# Reading a minibinder interface one mutant at a time

The target was a fungal-type protein kinase domain-containing protein from Agaricomycetes.

Target sequence, possibly a single domain of the protein: MPYNATIKEEAQYARSLGDGATEDKFHATYSAILTTWFPSDKGYIIDHQVMGEGGKPEYIIVRHAGGKRNPLLIVELKRPSKWNDAGKKEVLSDLTTYIEGRFDLTQYNTIYGLGGIGLNWMVCKMEKSGQHVPQTILGWRADISSDQSYTDFAEVADKIYHIQ

Starting minibinder sequence: MSPAERFRRRLRRALARGDRRRVRAYIFQLDEFGPPDPSGLTAEQLLARYDAGEAPSEELVELIAAEFERRRRRRQ

Structure prediction before any mutation:
């Protein structure tokens, strides 16, 4: 089932602001989409980090299990003007940094990363036992609010639900 | 390799490269383990020492890594 009309309307609003839009114009869209897949009644918390200066990811998706807060998905966003090779590299580099430090917090061997540049999005994962090298799970897609992205995210979310 | 040794290696690499964003990320991650005890340092205090630029890189590594290990052990 695709995203509801309200989420799609918010995404259209953010797109309408053009390439000069700041990152924060996309927070409502991503928050609504993350809530669709990681609701608290299934044991997930969406931890929205402090906005502003670098050094913190935009969102951390946590699952409460075994009395612990286990980070499963790290989300990093960039403004639309970063849609270029340098910005794509920055997102992946930031995700790598944020994920590798959190392997000391989780009981599990895997943490996923979601990168967003405007509405463009991608997914990677990293394994605790490896060299902490990100593996692409989903290459860049043009519109996280689209029907195809709903299908793509459902497949990724299923993988995240089964992290053990 | 112990968690503290892995943390030291990441932090040393970031400091050697002058990668301010990574250094900040590693310091802020400390708060996810919990607050410092009364004798410990906050993430803000550690960041202030890094920003001041007065301490040798190895002194910063040991200071921040000590806080990492202290909080990690308490979380167990």
């Amino acid at each position: 089932m695709p995203y509801n009309a309200t989420i799609k309307e918010e995404a259209q609003y953010a797109r309408s602001l053009g390439d000069g839009a700041t990152e924060d114009k996309f927070h409502a869209t991503y928050s609504a989409i993350l809530t669709t897949w990681f609701p608290s009644d299934k044991g997930y918390i969406i931890d929205h980090q402090v906005m502003g200066e670098g050094g913190k990811p935009e969102y951390i998706i946590v699952r409460h299990a075994g009395g612990k807060r286990n980070p499963l998905l790290i989300v990093e966003l960039k403004r639309p003007s970063k849609w270029n090779d340098a910005g794509k590299k920055e997102v992946l580099s930031d995700l790598t940094t944020y994920i590798e430090g959190r392997f000391d917090l989780t009981q599990y061997n895997t943490i996923y990363g979601l990168g967003g540049i405007g509405l463009n999005w991608m997914v990677c994962k990293m394994e605790k036992s490896g060299q902490h090298v990100p593996q692409t799970i989903l290459g860049w897609r043009a519109d996280i609010s689209s029907d195809q992205s709903y299908t793509d995210f459902a497949e990724v979310a299923d993988k995240i639900y089964h992290i053990q | 390799m112990s968690p503290a040794e892995r943390f030291r290696r990441r932090l040393r690499r970031a400091l050697a490269r002058g990668d301010r964003r990574r250094v900040r990320a590693y310091i802020f991650q400390l708060d996810e383990f919990g607050p410092p005890d009364p004798s410990g340092l906050t993430a803000e205090q550690l960041l202030a020492r890094y920003d001041a630029g007065e301490a040798p890189s190895e002194e910063l590594v040991e200071l921040i890594a000590a806080e990492f290990e202290r909080r990690r052990r308490r979380r167990q």

All structures and outcomes described here were predicted by computer, and none was measured in an experiment.

## 1. E32Q

The E32Q mutant, altered in the binder's second helix, scored below the starting design. E32 had formed a salt bridge with the target's R102 and rested against its L105. Glutamine has a similar shape but no charge, and the mutant could not be placed confidently on the target, suggesting that the charge pairing mattered.

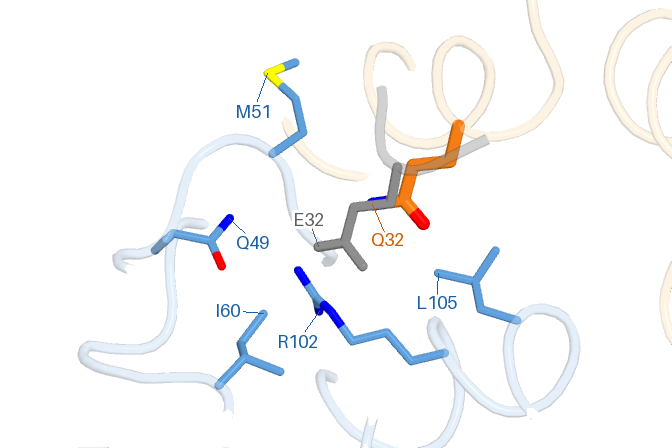
E32Q, with the old side chain in gray, the new one in orange, and target residues including R102 and L105 in blue. Here and below, any dashes link polar atoms that lie close in one sampled model; the text goes by what most predictions agree on, which may be fewer bonds.

## 2. A25L

A25L, in the same helix, was computed to be unfavorable. The alanine's methyl group had nestled against the target's G55 and Y98, whereas leucine yielded no reliable model of the complex. There was probably too little room for a larger side chain.

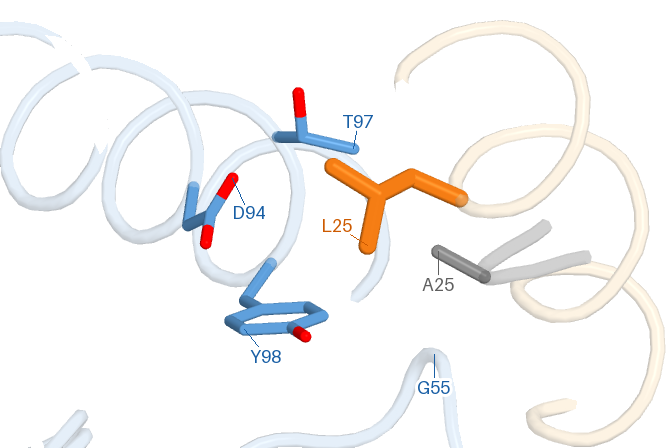
A25L beside target residues G55, D94, T97 and Y98.

## 3. R21F

R21F, also in helix 2, scored above the starting design and was carried forward. The arginine had made a salt bridge with the target's D94, but it also sat near the target's positively charged K78. Phenylalanine instead lay against G55, D94 and Y98 of the target. A broad aromatic contact and relief from repulsion apparently outweighed the lost salt bridge.

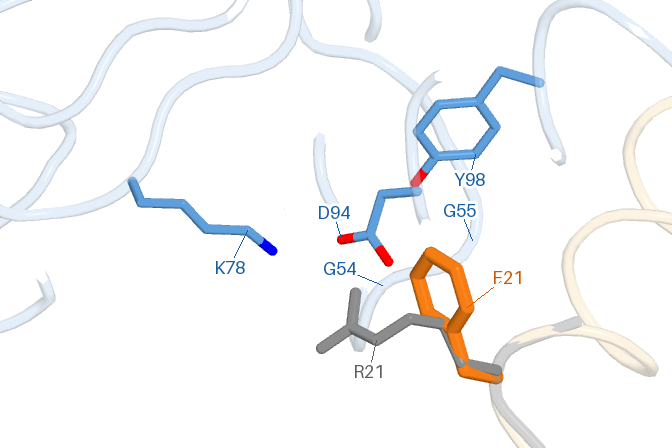
R21F among target residues G54, G55, K78, D94 and Y98.

## 4. S39G

The loop mutation S39G scored about level with the best design so far and was not kept. Neither serine nor glycine made lasting contact with the target, which may explain why the swap mattered little.

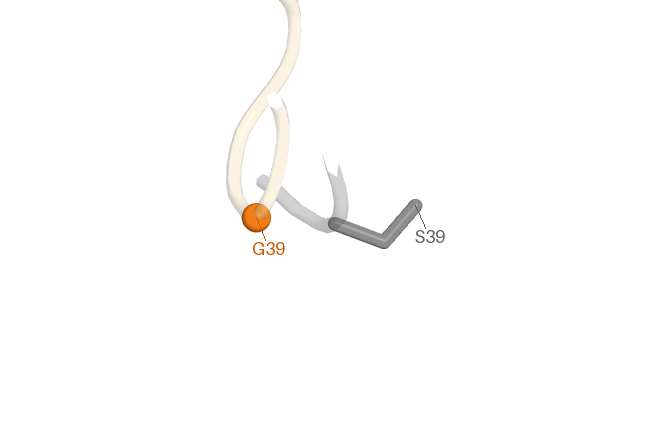
S39G, with no target residue near enough to be drawn.

## 5. R24E

Reversing a charge in helix 2 with R24E was computed to be unfavorable. The arginine had leaned on the target's E53 and hydrogen-bonded to the backbone of its G54. With glutamate, the binder's placement became uncertain, plausibly because a negative charge was repelled by this acidic target loop.

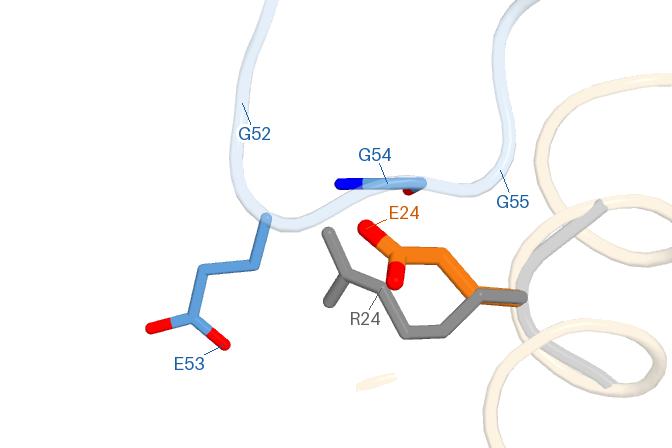
The R24E mutant laid onto the earlier design's pose, with target residues G52, E53, G54 and G55.

## 6. R72H

R72H, in helix 4, scored above the best design so far and joined R21F. The arginine had no persistent target contact, and the histidine only grazed the target's D104. So faint a contact does not explain the gain.

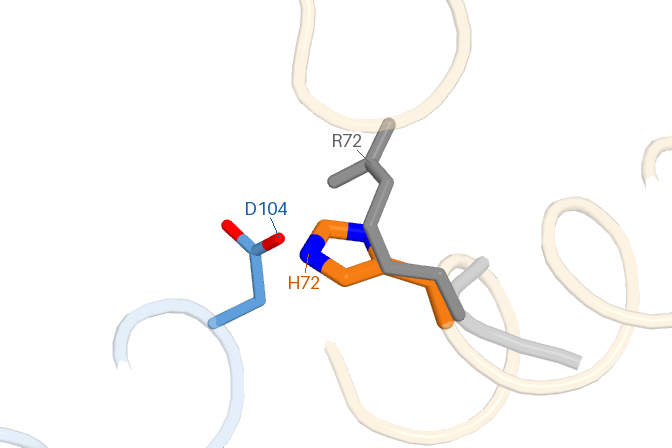
R72H near the target's D104.

## 7. R22M

The helix 2 mutant R22M scored far below the best design so far. R22 had hydrogen-bonded to the target's S93 and T97 while lying along that threonine. Methionine is also long and flexible, but it cannot donate such bonds, a likely reason why no dependable bound arrangement emerged.

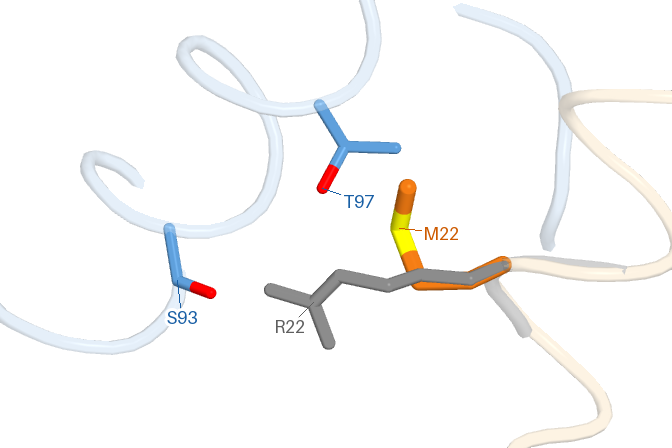
The R22M mutant superimposed on the earlier design's pose, with target residues S93 and T97.

## 8. R10N

In helix 1, R10N was computed to be strongly unfavorable. The arginine had reached across to the target's E100, and without it the modelled complex was unreliable. Asparagine, short and neutral, probably offered neither the reach nor the positive charge suited to this acidic stretch of target helix.

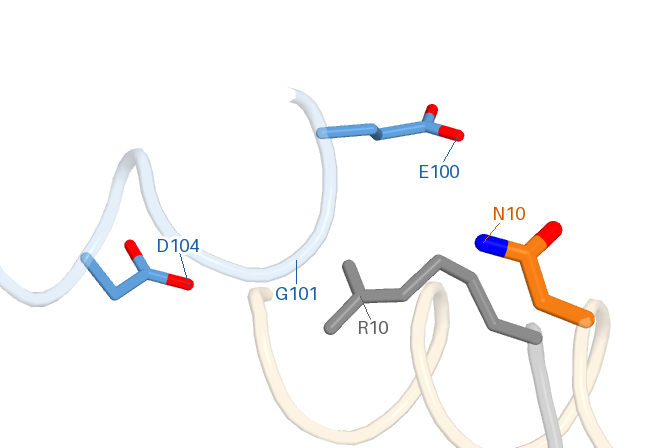
R10N with target residues E100, G101 and D104.

## 9. P3L and R20K

Combining P3L in helix 1 with R20K in helix 2 gave a mutant that scored far below the best design so far. The binder's P3 had only brushed the target's D104, and its R20 had no stable partner on the target, yet the mutant had no convincing predicted fit. The contacts do not account for so large a drop, and neither mutation can be singled out.

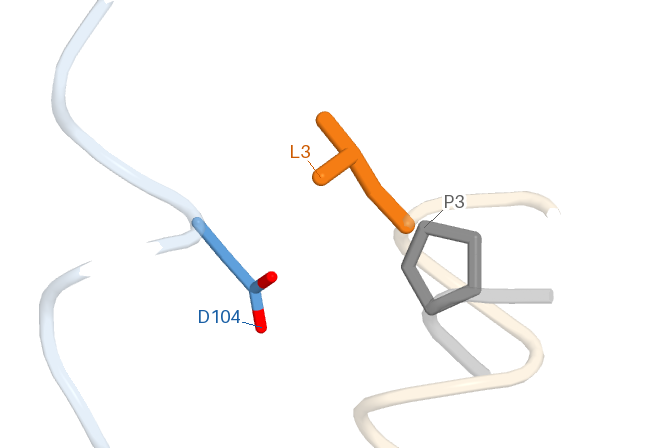
P3L beside the target's D104.

## 10. S39G and R75Y

Together, S39G in the loop and R75Y in helix 4 were computed to be favorable, and both were carried forward. The binder's position 39 still made no regular target contact. Like the arginine before it, Y75 rested on the target's K68 and L105 and hydrogen-bonded to the L105 backbone, but it brought no positive charge close to K68. Because S39G alone had changed little, removing that repulsion was the likelier source of the gain.

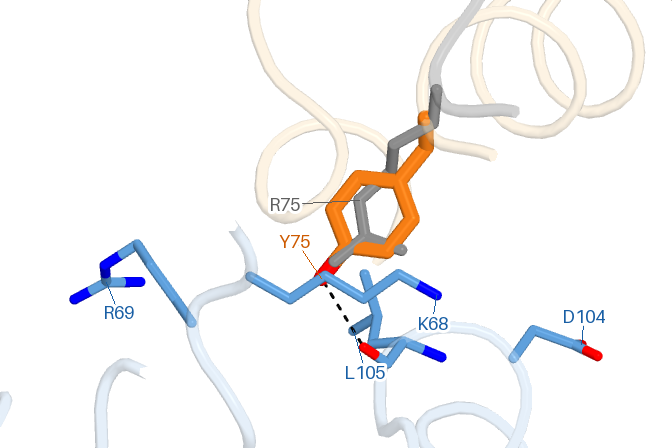
R75Y with target residues K68, R69, D104 and L105.

## 11. F21T

F21T, back in helix 2, scored far below the best design so far. The phenylalanine had spanned from the target's G54 and G55 in a loop to its D94, T97 and Y98 in a helix. Threonine merely skimmed G55, D94 and Y98, and added contact between the binder's R22 and the target's T97 did not compensate. This suggested that the ring itself mattered, beyond having replaced a positive charge.

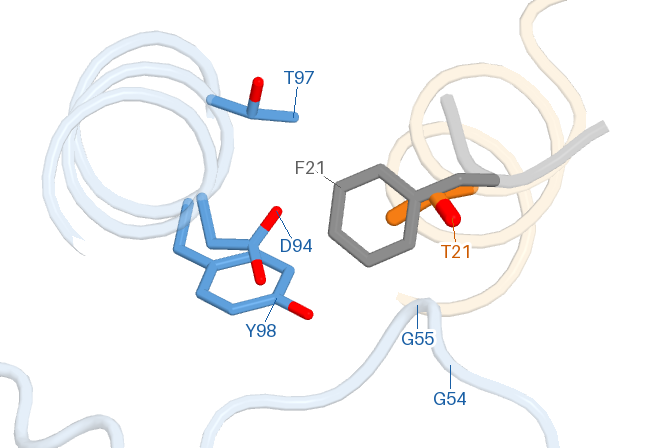
F21T among target residues G54, G55, D94, T97 and Y98.

## 12. A25N

A25N, in helix 2, was computed to be unfavorable. Asparagine still met the target's G55 and Y98, but other contacts shifted. The binder's R22 lost its hydrogen bond to target S93, and the binder's F28 left target G55. Meanwhile, binder Q29 reached target R102, and binder Y75 bonded to the backbone of target R69. As with leucine, extra bulk here may have disturbed a close fit.

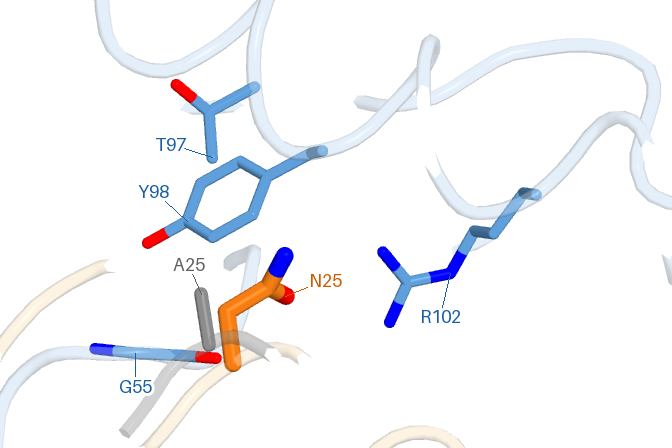
A25N beside target residues G55, T97, Y98 and R102.

## 13. F68V

With F68V in helix 4, the binder scored below the best design so far. The phenylalanine had touched the target's D104, a contact that valine did not maintain. Although binder P3 settled against D104, binder F33 lost touch with it, and binder Y75 lost both its packing and its hydrogen bond at target L105. The large ring may have helped hold these neighbors in position.

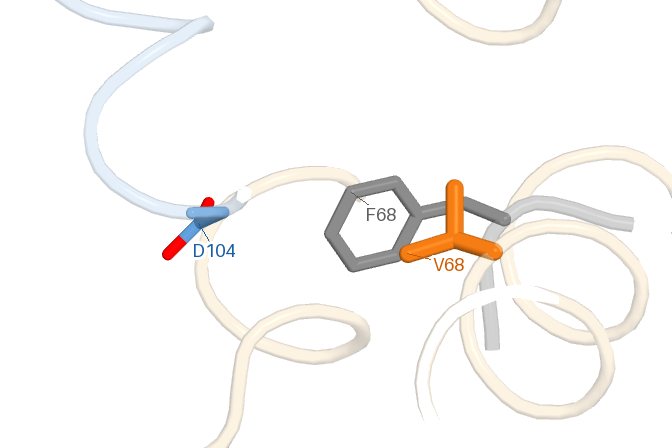
F68V near the target's D104.

## 14. F28E

The helix 2 mutation F28E was computed to be unfavorable. Phenylalanine had covered the target's G55 and K56, while glutamate kept only K56, forming a salt bridge with it. The binder's F21 and R24 both lost their hold on target G54, and its D51 came close to the similarly charged target E53, though binder Q29 gained contact with target R102. The new salt bridge seemed a poor trade for a snug fit along the target's glycine-rich loop.

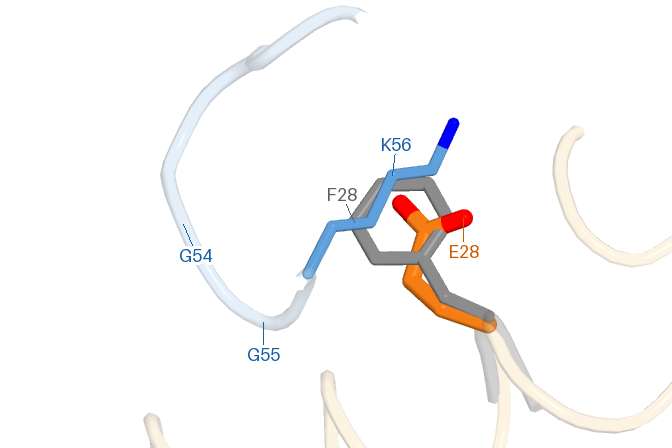
F28E with target residues G54, G55 and K56.

## 15. R24Y

R24Y, in helix 2, scored on a par with the best design so far, so arginine stayed. R24 had lain against the target's E53, forming a salt bridge with it and a hydrogen bond to the G54 backbone. Tyrosine made only glancing contact with target residues E53 to G55, and the binder's F21 slipped off G54. Those interactions thus looked dispensable, which pointed to the negative charge as the trouble with R24E.

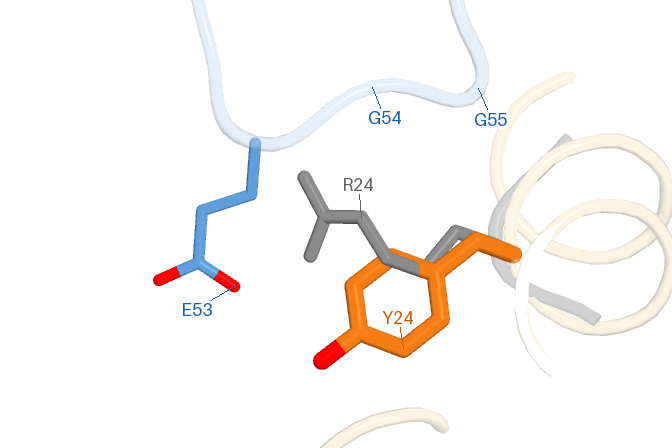
R24Y beside target residues E53, G54 and G55.

## 16. Q29L

Q29L, in helix 2, scored above the best design so far and was kept. Glutamine had contacted the target's G101, while leucine reached both G101 and R102. The binder's Y75 also gained a hydrogen bond to the backbone of target R69. A nonpolar side chain plausibly suited the surface formed by a glycine and the hydrocarbon stem of an arginine.

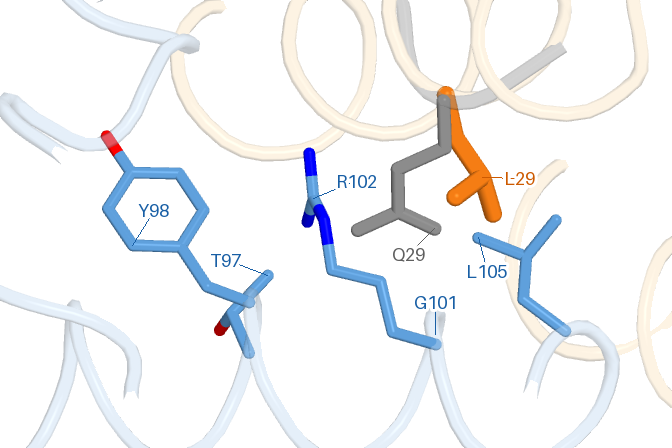
Q29L among target residues T97, Y98, G101, R102 and L105.

## 17. F28S

F28S, in helix 2, was computed to be unfavorable. Serine kept contact with the target's K56 but not its G55, and the binder's F21 and R24 again let go of target G54. Since serine and glutamate caused the same losses, the missing ring was the likely common cause.

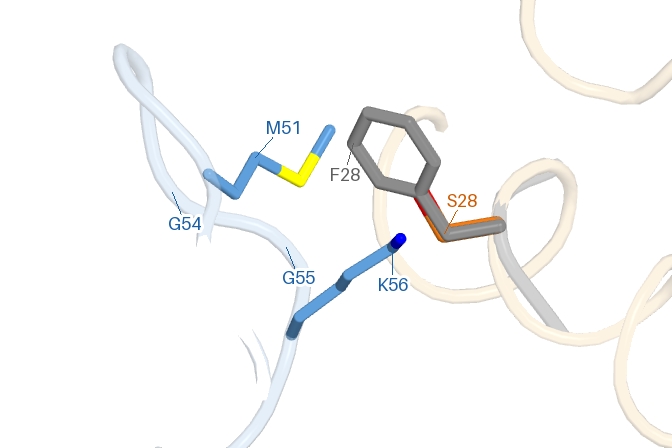
F28S with target residues M51, G54, G55 and K56.

## The final design

The best design overall carried R21F, Q29L, S39G, R72H and R75Y. It scored far above the starting design, and its interface was predicted with confidence.

Final sequence: MSPAERFRRRLRRALARGDRFRVRAYIFLLDEFGPPDPGGLTAEQLLARYDAGEAPSEELVELIAAEFERRHRRYQ

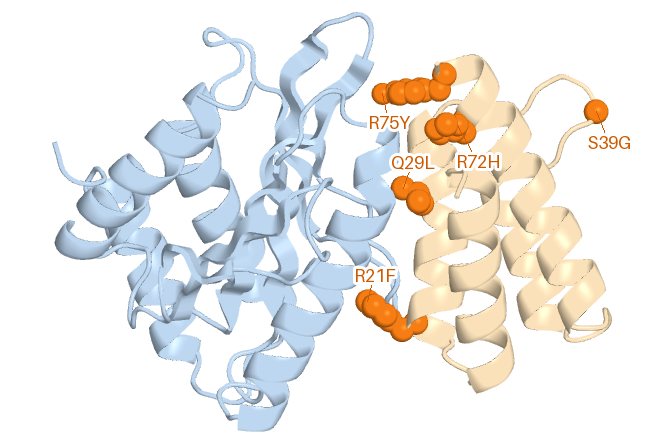
The final complex, with the target in pale blue, the binder in pale orange, and side chains that differ from the start as orange spheres.

## What this target wants from a binder

The predictions favored a binder whose second helix lay against both the target's E53 to K56 loop and its S93 to L105 helix. On the binder, they preferred aromatic rings at positions 21 and 28, a small alanine at 25 and a nonpolar leucine at 29. Smaller polar replacements for the rings, or larger side chains at 25, were unfavorable.

Around this center, the predictions favored keeping the binder's charged residues: R10 for target E100, R22 for target S93 and T97, and E32 for target R102. Replacing either of those arginines was especially costly. Binder position 24 accepted arginine or tyrosine, but glutamate was unfavorable.

In the binder's fourth helix, the preferred residues were Y75, beside the target's K68 and L105, along with H72 and F68, whose roles may be indirect because neither was part of the final interface. The paired P3L and R20K mutations were strongly disfavored, for unclear reasons. More broadly, the predictions favored avoiding like charges near the target's E53, K68 and K78, and at binder positions 21 and 28 they favored a well-seated ring over a salt bridge.